Mutating a nanobody against a Sporosarcina DUF2187 protein

The surface this nanobody covered on its target, a DUF2187 domain-containing protein from Sporosarcina, was a stretch of β-strands and adjoining loops, where valines and phenylalanines lay among charged side chains.

Target sequence, possibly one domain of the protein: MYAIHYFEDKVEVLNVASRIIPAADESVRIKGRNGKIVSVEKVGETKYFVVVEFEKIVEKSSANLSKFGMKRK

Starting nanobody: QVQLVESGGGLVQAGGSLRLSCAASGSISSIYVMGWYRQAPGKQRELVATISNDGSTDYADSVKGRFTISRDNAKNTVYLQMNSLKPEDTAVYYCRHVQVSRSRLEPYWGQGTQVTVSS

Predicted starting complex, target first:
């Protein structure tokens, strides 16, 4: 049983016990977010650090358009 | 980039003590694990002890109760206090630093320091 610590940048987003060590380039879904494993390193007897890069959230194009007359950008 | 400088190895009689130091310099992340691995002749490199940025530690069963890992945050230096040394502890001891930086894991190794325990 391994402790797997998942990071987004410097934020630990998940810590789980697993019999399987995840691999780089695997797809993952963590707390409703899709991502890809960037790297995996052993950091203890049964402890691993994993960095994940998550898919960008596509935001609506809802910028404030009320300034059309004196357009700021 | 992180550079690791190890010191403190040497020759000691069984039952004696040594203190290893590993100083890290360069761009140190706030999220890291530092520690010590060792490799005896003809054997694979094995984990000895680690300490994380939050102060949590992990030890190989063979050294629990005899070795203590600690960190001086001001000096970015990790220490391994080795007490009650046995001939079986004879090995090259390597410092390792793994950090989360720039959305990636960055592992680093020291060049090693020899510890020899005579019976």
């Amino acid at each position: 049983m391994y402790a797997i610590h998942y990071f987004e940048d410097k934020v630990e987003v998940l810590n789980v016990a697993s019999r399987i060590i995840p691999a780089a380039d695997e797809s993952v879904r963590i707390k409703g977010r899709n991502g890809k494993i960037v790297s995996v390193e052993k950091v203890g007897e049964t402890k691993y650090f994993v960095v994940v890069e998550f898919e960008k959230i596509v935001e609506k194009s809802s910028a404030n358009l009320s300034k059309f007359g004196m357009k700021r950008k | 980039q992180v550079q690791l400088v190890e010191s403190g190895g040497g020759l000691v009689q069984a039952g004696g003590s040594l203190r290893l130091s590993c100083a890290a310099s360069g761009s140190i992340s706030s999220i890291y694990v530092m520690g010590w691995y060792r490799q005896a002749p003809g054997k694979q490199r094995e984990l000895v002890a680690t300490i994380s940025n939050d102060g949590s530690t992990d030890y190989a069963d063979s050294v629990k109760g005899r070795f203590t890992i600690s960190r001086d945050n001001a000096k970015n230096t990790v220490y391994l206090q080795m007490n009650s040394l046995k001939p079986e502890d004879t090995a090259v001891y390597y410092c390792r630093h793994v950090q989360v930086s720039r959305s990636r894991l960055e592992p680093y190794w020291g060049q090693g320091t020899q510890v020899t325990v005579s019976s």

Nothing here was measured: the structures were modelled, and every effect on binding came from a computed assessment of the interface. Numbering runs sequentially along each chain, without an antibody scheme. All mutations were in the nanobody, and each mutant was made from and compared with the template, meaning the best design up to that point.

1. R96→G with V98→A, both in CDR3, was expected to hurt badly. R96 had formed a salt bridge with target E41 and a hydrogen bond to the backbone of target K42, while V98 lay against target E41 and V43. The mutant had no reliable binding pose. Trimming both side chains probably removed charge pairing and nonpolar contact together.

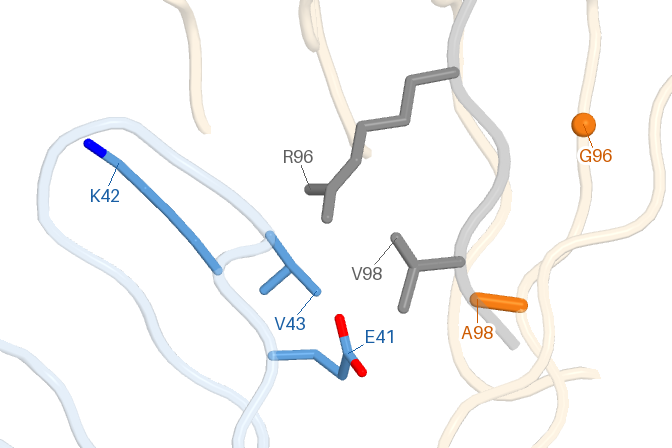
R96→G and V98→A near target E41, K42 and V43, with old side chains gray, new ones orange and target residues blue. Only one of the repeated predictions is pictured each time, with dashes for its possible hydrogen bonds; the description keeps to bonds found in a majority of the models.

2. Y59→K in CDR2 plus L105→R in CDR3 came out far behind in the prediction. Y59 had only grazed target E45, but L105 had nestled against target S39, V40, E41, F49, V50 and V51, with its backbone hydrogen-bonded to S39. No dependable pose emerged. A charged group in that largely greasy site was the likelier culprit, though it was not tested alone.

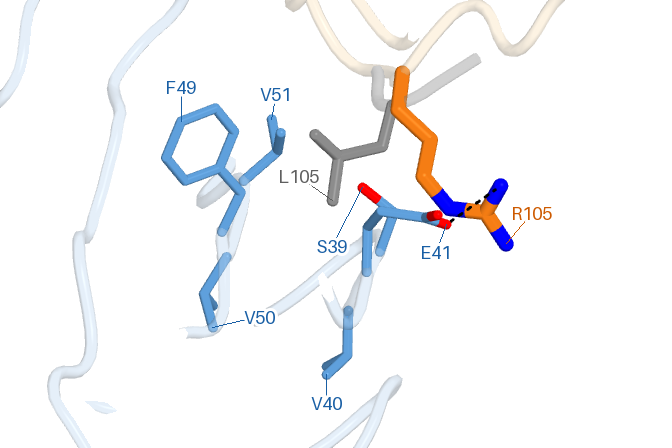
L105→R beside target S39, V40, E41, F49, V50 and V51.

3. T50→M in CDR2 and R104→F in CDR3 left predicted binding essentially unchanged. Methionine rested against target V43, which threonine had hardly reached, and position 104 stayed peripheral, brushing target V38, S39 and V51. R96 lost its hydrogen bond to the target K42 backbone, perhaps offsetting the added packing. Neither mutation was kept.

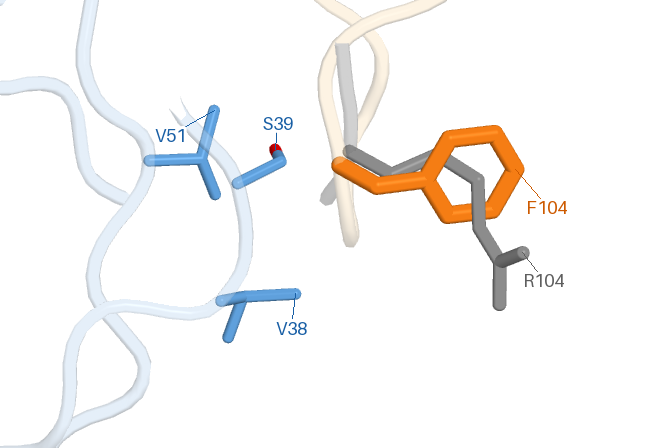
R104→F near target V38, S39 and V51.

4. D58→P in CDR2 with R96→F was predicted to be very damaging. D58 had hydrogen-bonded to the backbone of target E45, and R96 had held target E41 and K42. Neither proline nor phenylalanine has a side chain able to make those polar bonds, which may be why the complex could not be modelled with confidence.

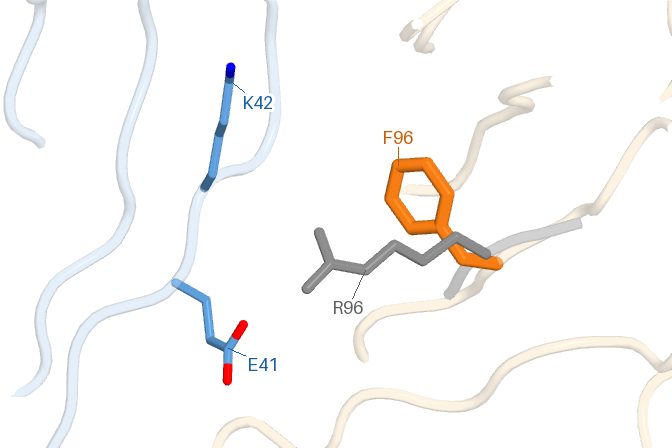
R96→F laid onto the template's pose, with target E41 and K42.

5. With V33→K in CDR1 and R104→I, predicted binding was sharply reduced. V33 had sat against target V43 and F49, whereas R104 only skimmed target S39 and V51. The mutant found no convincing pose. Since position 104 had already accepted a nonpolar residue, suspicion fell mainly on the lysine, a long, charged side chain facing a hydrophobic patch.

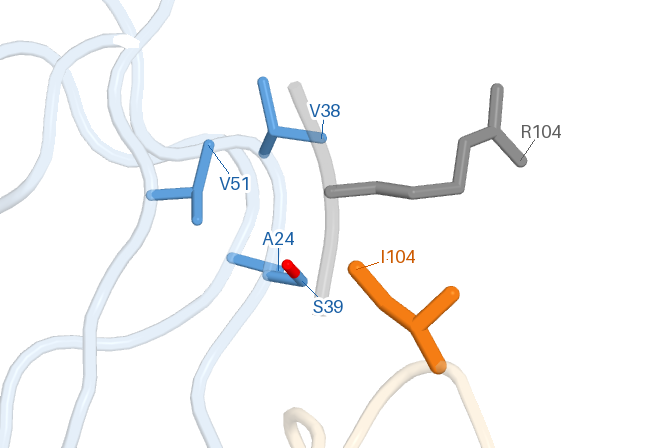
R104→I laid onto the template's pose, near target A24, V38, S39 and V51.

6. The CDR3 pair V100→M and P107→I came out well behind in the prediction. V100 had fitted against target F7 and F49, and P107 against target E41. Both replacements were nonpolar, yet the mutant's placement was uncertain. Their extra bulk may have fitted poorly, though the contacts could not show which was responsible.

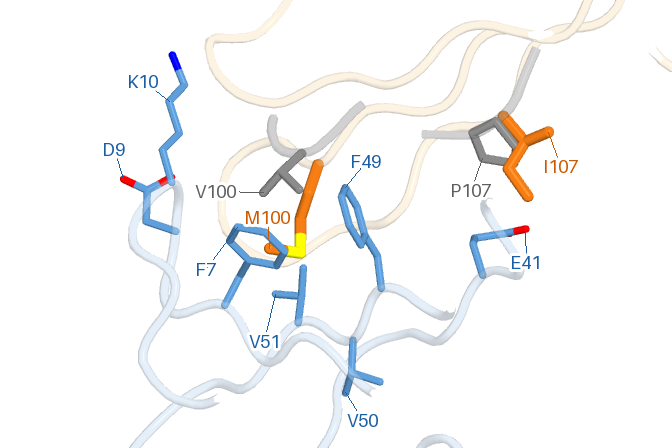
V100→M and P107→I laid onto the template's pose, near target F7, E41 and F49.

7. S103→R with P107→V, both in CDR3, was expected to help. Serine had lightly touched target D9, V38 and V51; arginine made similarly faint contact with target V38, V51 and E53, putting a positive charge near that glutamate. Valine lay against target E41 as proline had. R96 gained packing on E41, while L105 lost contact with target V50. These small shifts did not clearly explain the gain or assign it to either mutation. This mutant became the template.

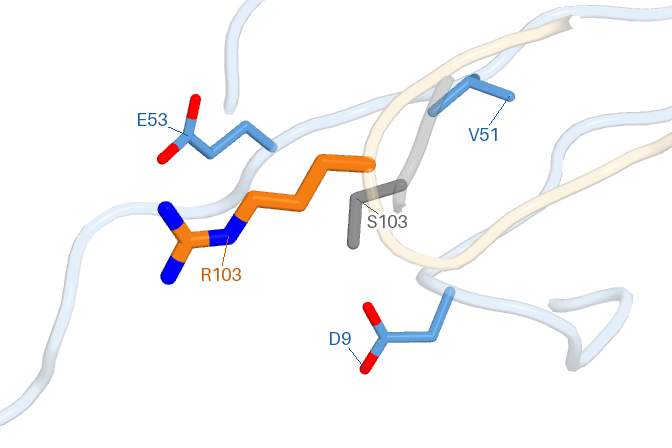
S103→R near target D9, V51 and E53.

8. R103→F plus V107→W was predicted to be highly damaging. Phenylalanine only brushed target D9, V38 and V51, no longer reaching target E53, and tryptophan still leaned on target E41. So similar a set of contacts left the size of the drop unexplained, though the lost charge or the bulky rings may have contributed.

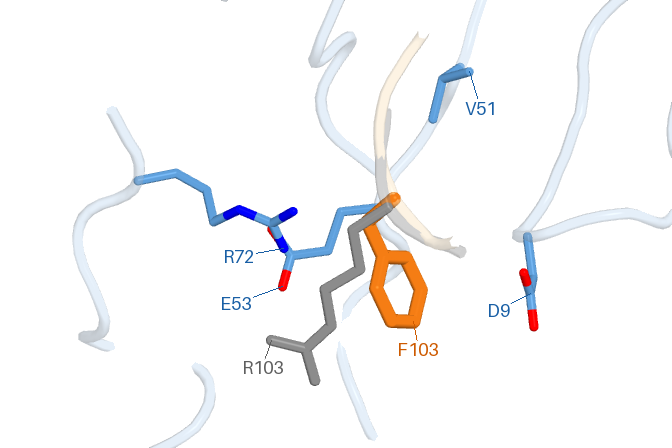
R103→F with target D9, V51, E53 and R72.

9. Predicted binding was greatly reduced by R96→G with V107→E. Both original residues had rested on target E41, with R96 also supplying the salt bridge and the hydrogen bond to the target K42 backbone. No trustworthy pose remained. The pair removed the positive partner of E41 and set another negative charge beside it, plausibly turning attraction into repulsion.

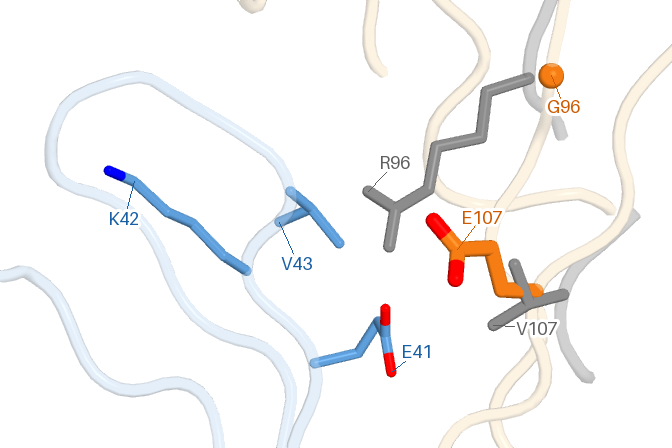
R96→G and V107→E laid onto the template's pose, near target E41, K42 and V43.

10. S56→I in CDR2 with S101→G in CDR3 came out ahead in the prediction. S56 had grazed target K47, and isoleucine made no consistent contact; position 101 went from skimming target D9 to skimming target K10. Next door, R102 gained a salt bridge with target D9, and in this design R103 also paired with target E53. Meanwhile I31 lost its packing on target K10, S52 its hydrogen bond to target K47, and R96 its packing on target E41, though not its salt bridge. Glycine's flexibility may have let the arginines settle against the acidic residues, but its effect was not isolated. Both mutations were carried into the new template.

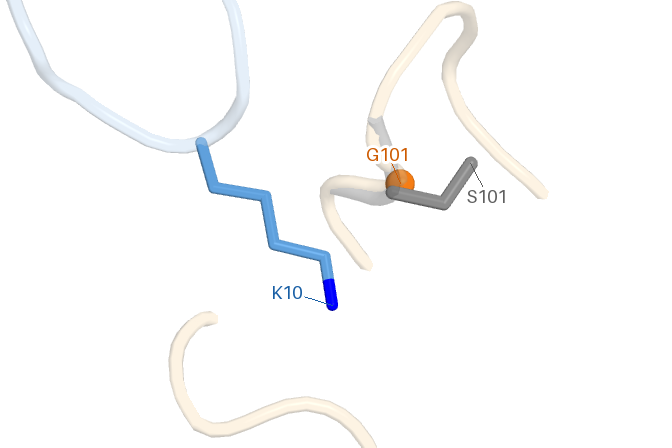
S101→G beside target K10.

11. R104→T together with L105→V was expected to hurt considerably. Threonine added a hydrogen bond to target S39, which arginine had hardly touched. Valine kept the backbone bond to S39 and still met target E41 and F49, but no longer packed against target S39, V40 or V51. Elsewhere, R96 regained packing on target E41 as V98 lost it. The shorter valine apparently underfilled the leucine's site, and the new hydrogen bond did not make up for it.

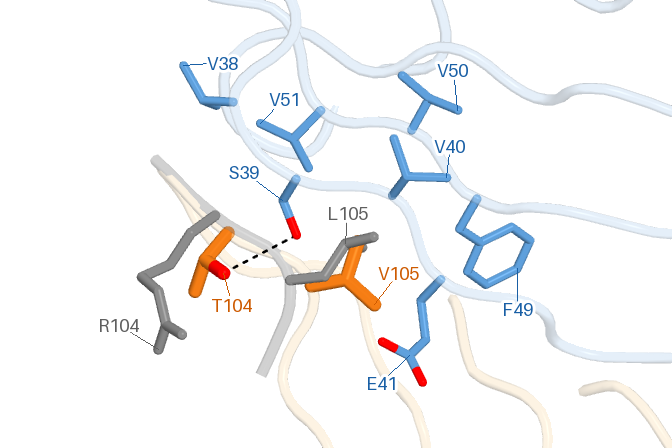
R104→T and L105→V near target S39, V40, E41, F49 and V51.

12. The combination of R103→A and L105→R fell far behind in the prediction. Alanine could not keep the salt bridge to target E53, and arginine again replaced the leucine lying against target V40, F49 and V51. As in mutant 2, which shared L105→R, the pose was unreliable, strengthening the inference that this site disfavored a charge.

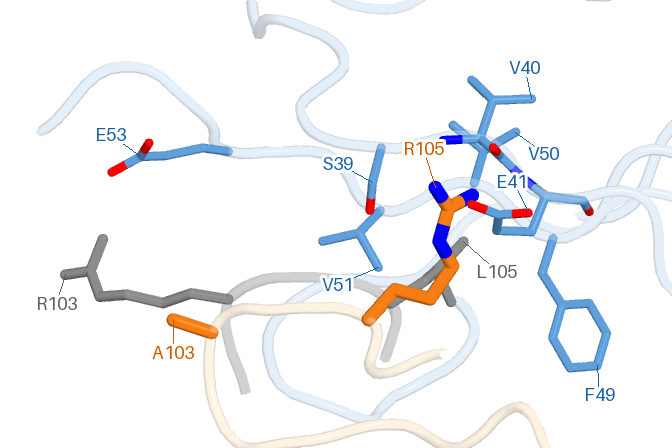
R103→A and L105→R laid onto the template's pose, near target V40, F49, V51 and E53.

13. For R103→W with R104→K, predicted binding was reduced. Tryptophan gave up the salt bridge to target E53, instead lying against target E8 and D9 with a backbone hydrogen bond to D9. R102 lost both its packing and its salt bridge with D9, while K104 stayed marginal, near target S39 and V51. The new aromatic contact seemed a poor exchange for the charge pairs.

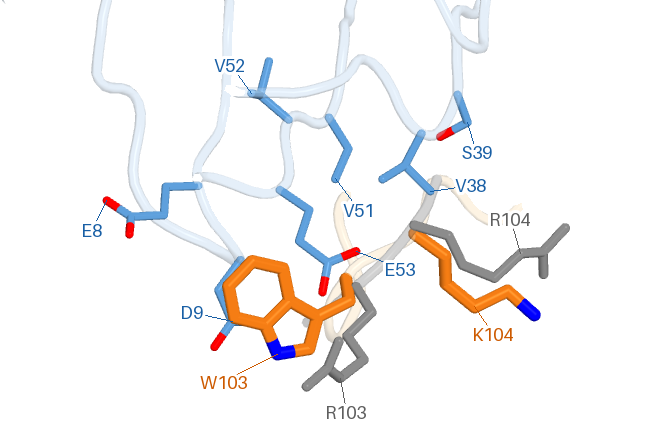
R103→W and R104→K near target E8, D9, S39, V51 and E53.

14. R104→V and V107→R were predicted to be strongly damaging. Valine 104 just grazed target V51. Arginine 107 kept the packing on target E41 and added a salt bridge to it, plus hydrogen bonds to target S39 and the target V40 backbone; R102 also gained a backbone-to-backbone bond with target D9. However, R96 lost its bond to the target K42 backbone, and L105 its backbone bond to S39. The new arginine may have disturbed existing anchors that were worth more than its own contacts.

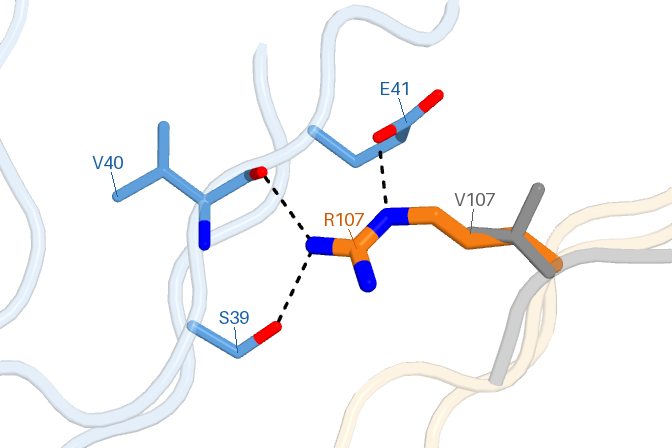
V107→R with target S39, V40 and E41.

15. V33→P with L105→Y was expected to hurt severely. V33 had covered target V43 and F49, and L105 had met F49 too, along with target V40 and V51. The mutant could not be placed with any certainty. Proline may have distorted the backbone at the end of CDR1, or tyrosine may have been too large and polar for the leucine's site.

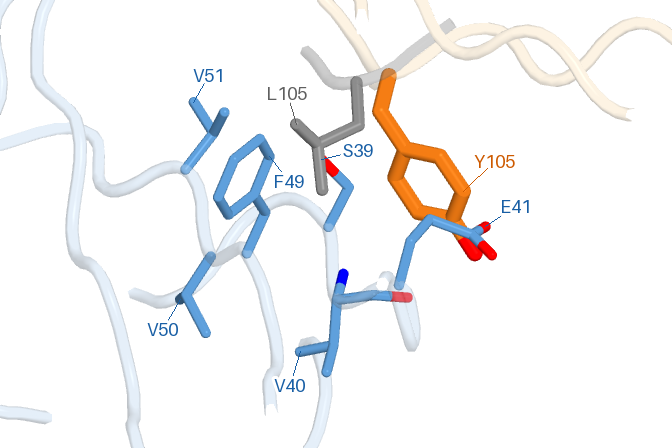
L105→Y laid onto the template's pose, near target S39, V40, F49 and V51.

16. Y59→F plus V100→N came out a long way behind in the prediction. Position 59 still only brushed target E45. Asparagine kept contact with target F7 and hydrogen-bonded to the target D9 backbone, but lost valine's packing on target F49, while R102 lost its packing and salt bridge with D9. With so little changed at 59, the likelier cause was a polar amide where valine had spanned the aromatic rings.

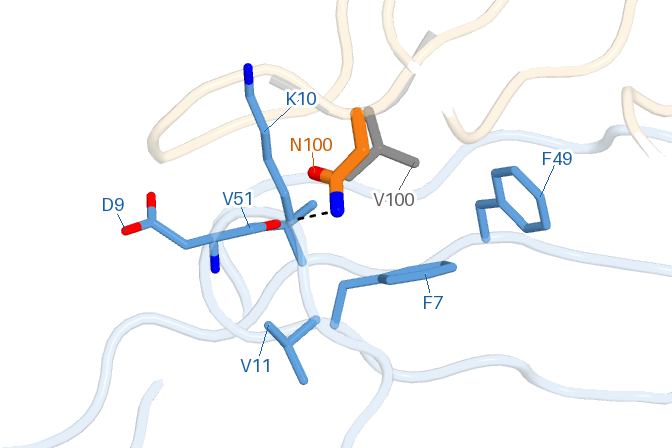
V100→N near target F7, D9, K10 and F49.

17. D58→R with V100→P left predicted binding much reduced. D58 had rested against target E45 and hydrogen-bonded to its backbone, and V100 had lain on target F7 and F49. No credible pose was found. Arginine might seem suited to a nearby glutamate, but aspartate had bonded to the main chain, presumably as an acceptor, a role arginine's side chain cannot fill. Proline may also have bent CDR3 unfavorably.

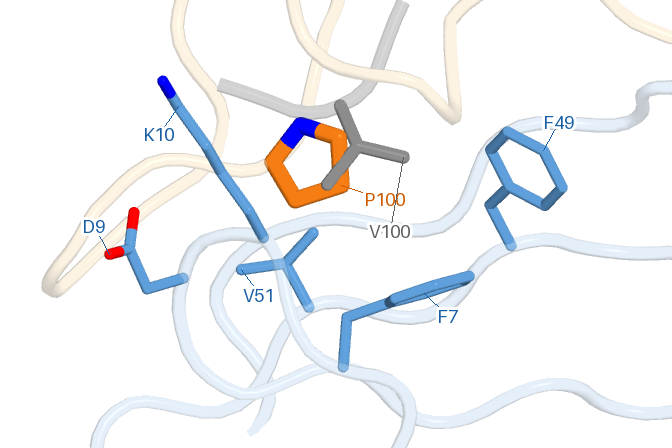
V100→P laid onto the template's pose, near target F7, F49 and V51.

The best design was mutant 10, carrying S56→I, S101→G, S103→R and P107→V. It came out far ahead of the starting nanobody in the prediction, with a confidently modelled interface.

Final nanobody: QVQLVESGGGLVQAGGSLRLSCAASGSISSIYVMGWYRQAPGKQRELVATISNDGITDYADSVKGRFTISRDNAKNTVYLQMNSLKPEDTAVYYCRHVQVGRRRLEVYWGQGTQVTVSS

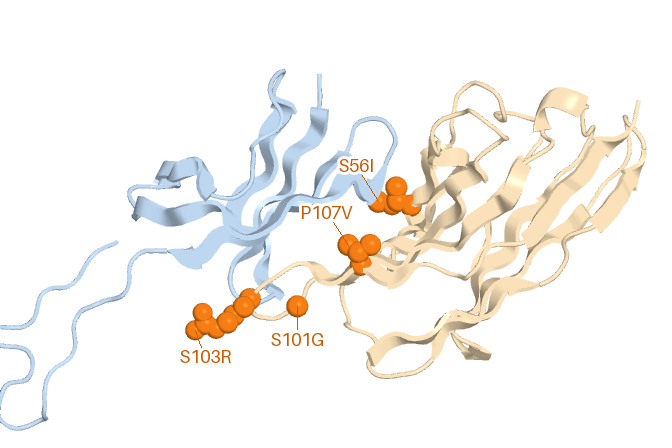
The whole final complex, with the target pale blue, the nanobody pale orange and side chains that differ from the start as orange spheres.

Because mutations came in pairs, preferences at single positions remained inferences. The predictions favored compact aliphatic side chains over the target's hydrophobic patch: I31 and V100 on target F7 and F49, V33 on target V43 and F49, V98 on target E41 and V43, and leucine at 105 on target V40, F49 and V51. Around that patch they favored arginines facing acidic residues, with R96 at target E41, R102 at target D9 and R103 at target E53. Hydrogen bonds from T50, D58 and R96 to the target backbone, and from the L105 backbone to target S39, completed the interface, with framework L47 resting on target G44 and E45. Glycine at 101 and valine at 107 accompanied the gains, while position 104 contributed little direct contact. The predictions disfavored removing R96 or D58, putting charged, polar or proline residues on the hydrophobic patch, resizing L105, placing large or charged side chains at 107, and adding new contacts at the expense of established ones.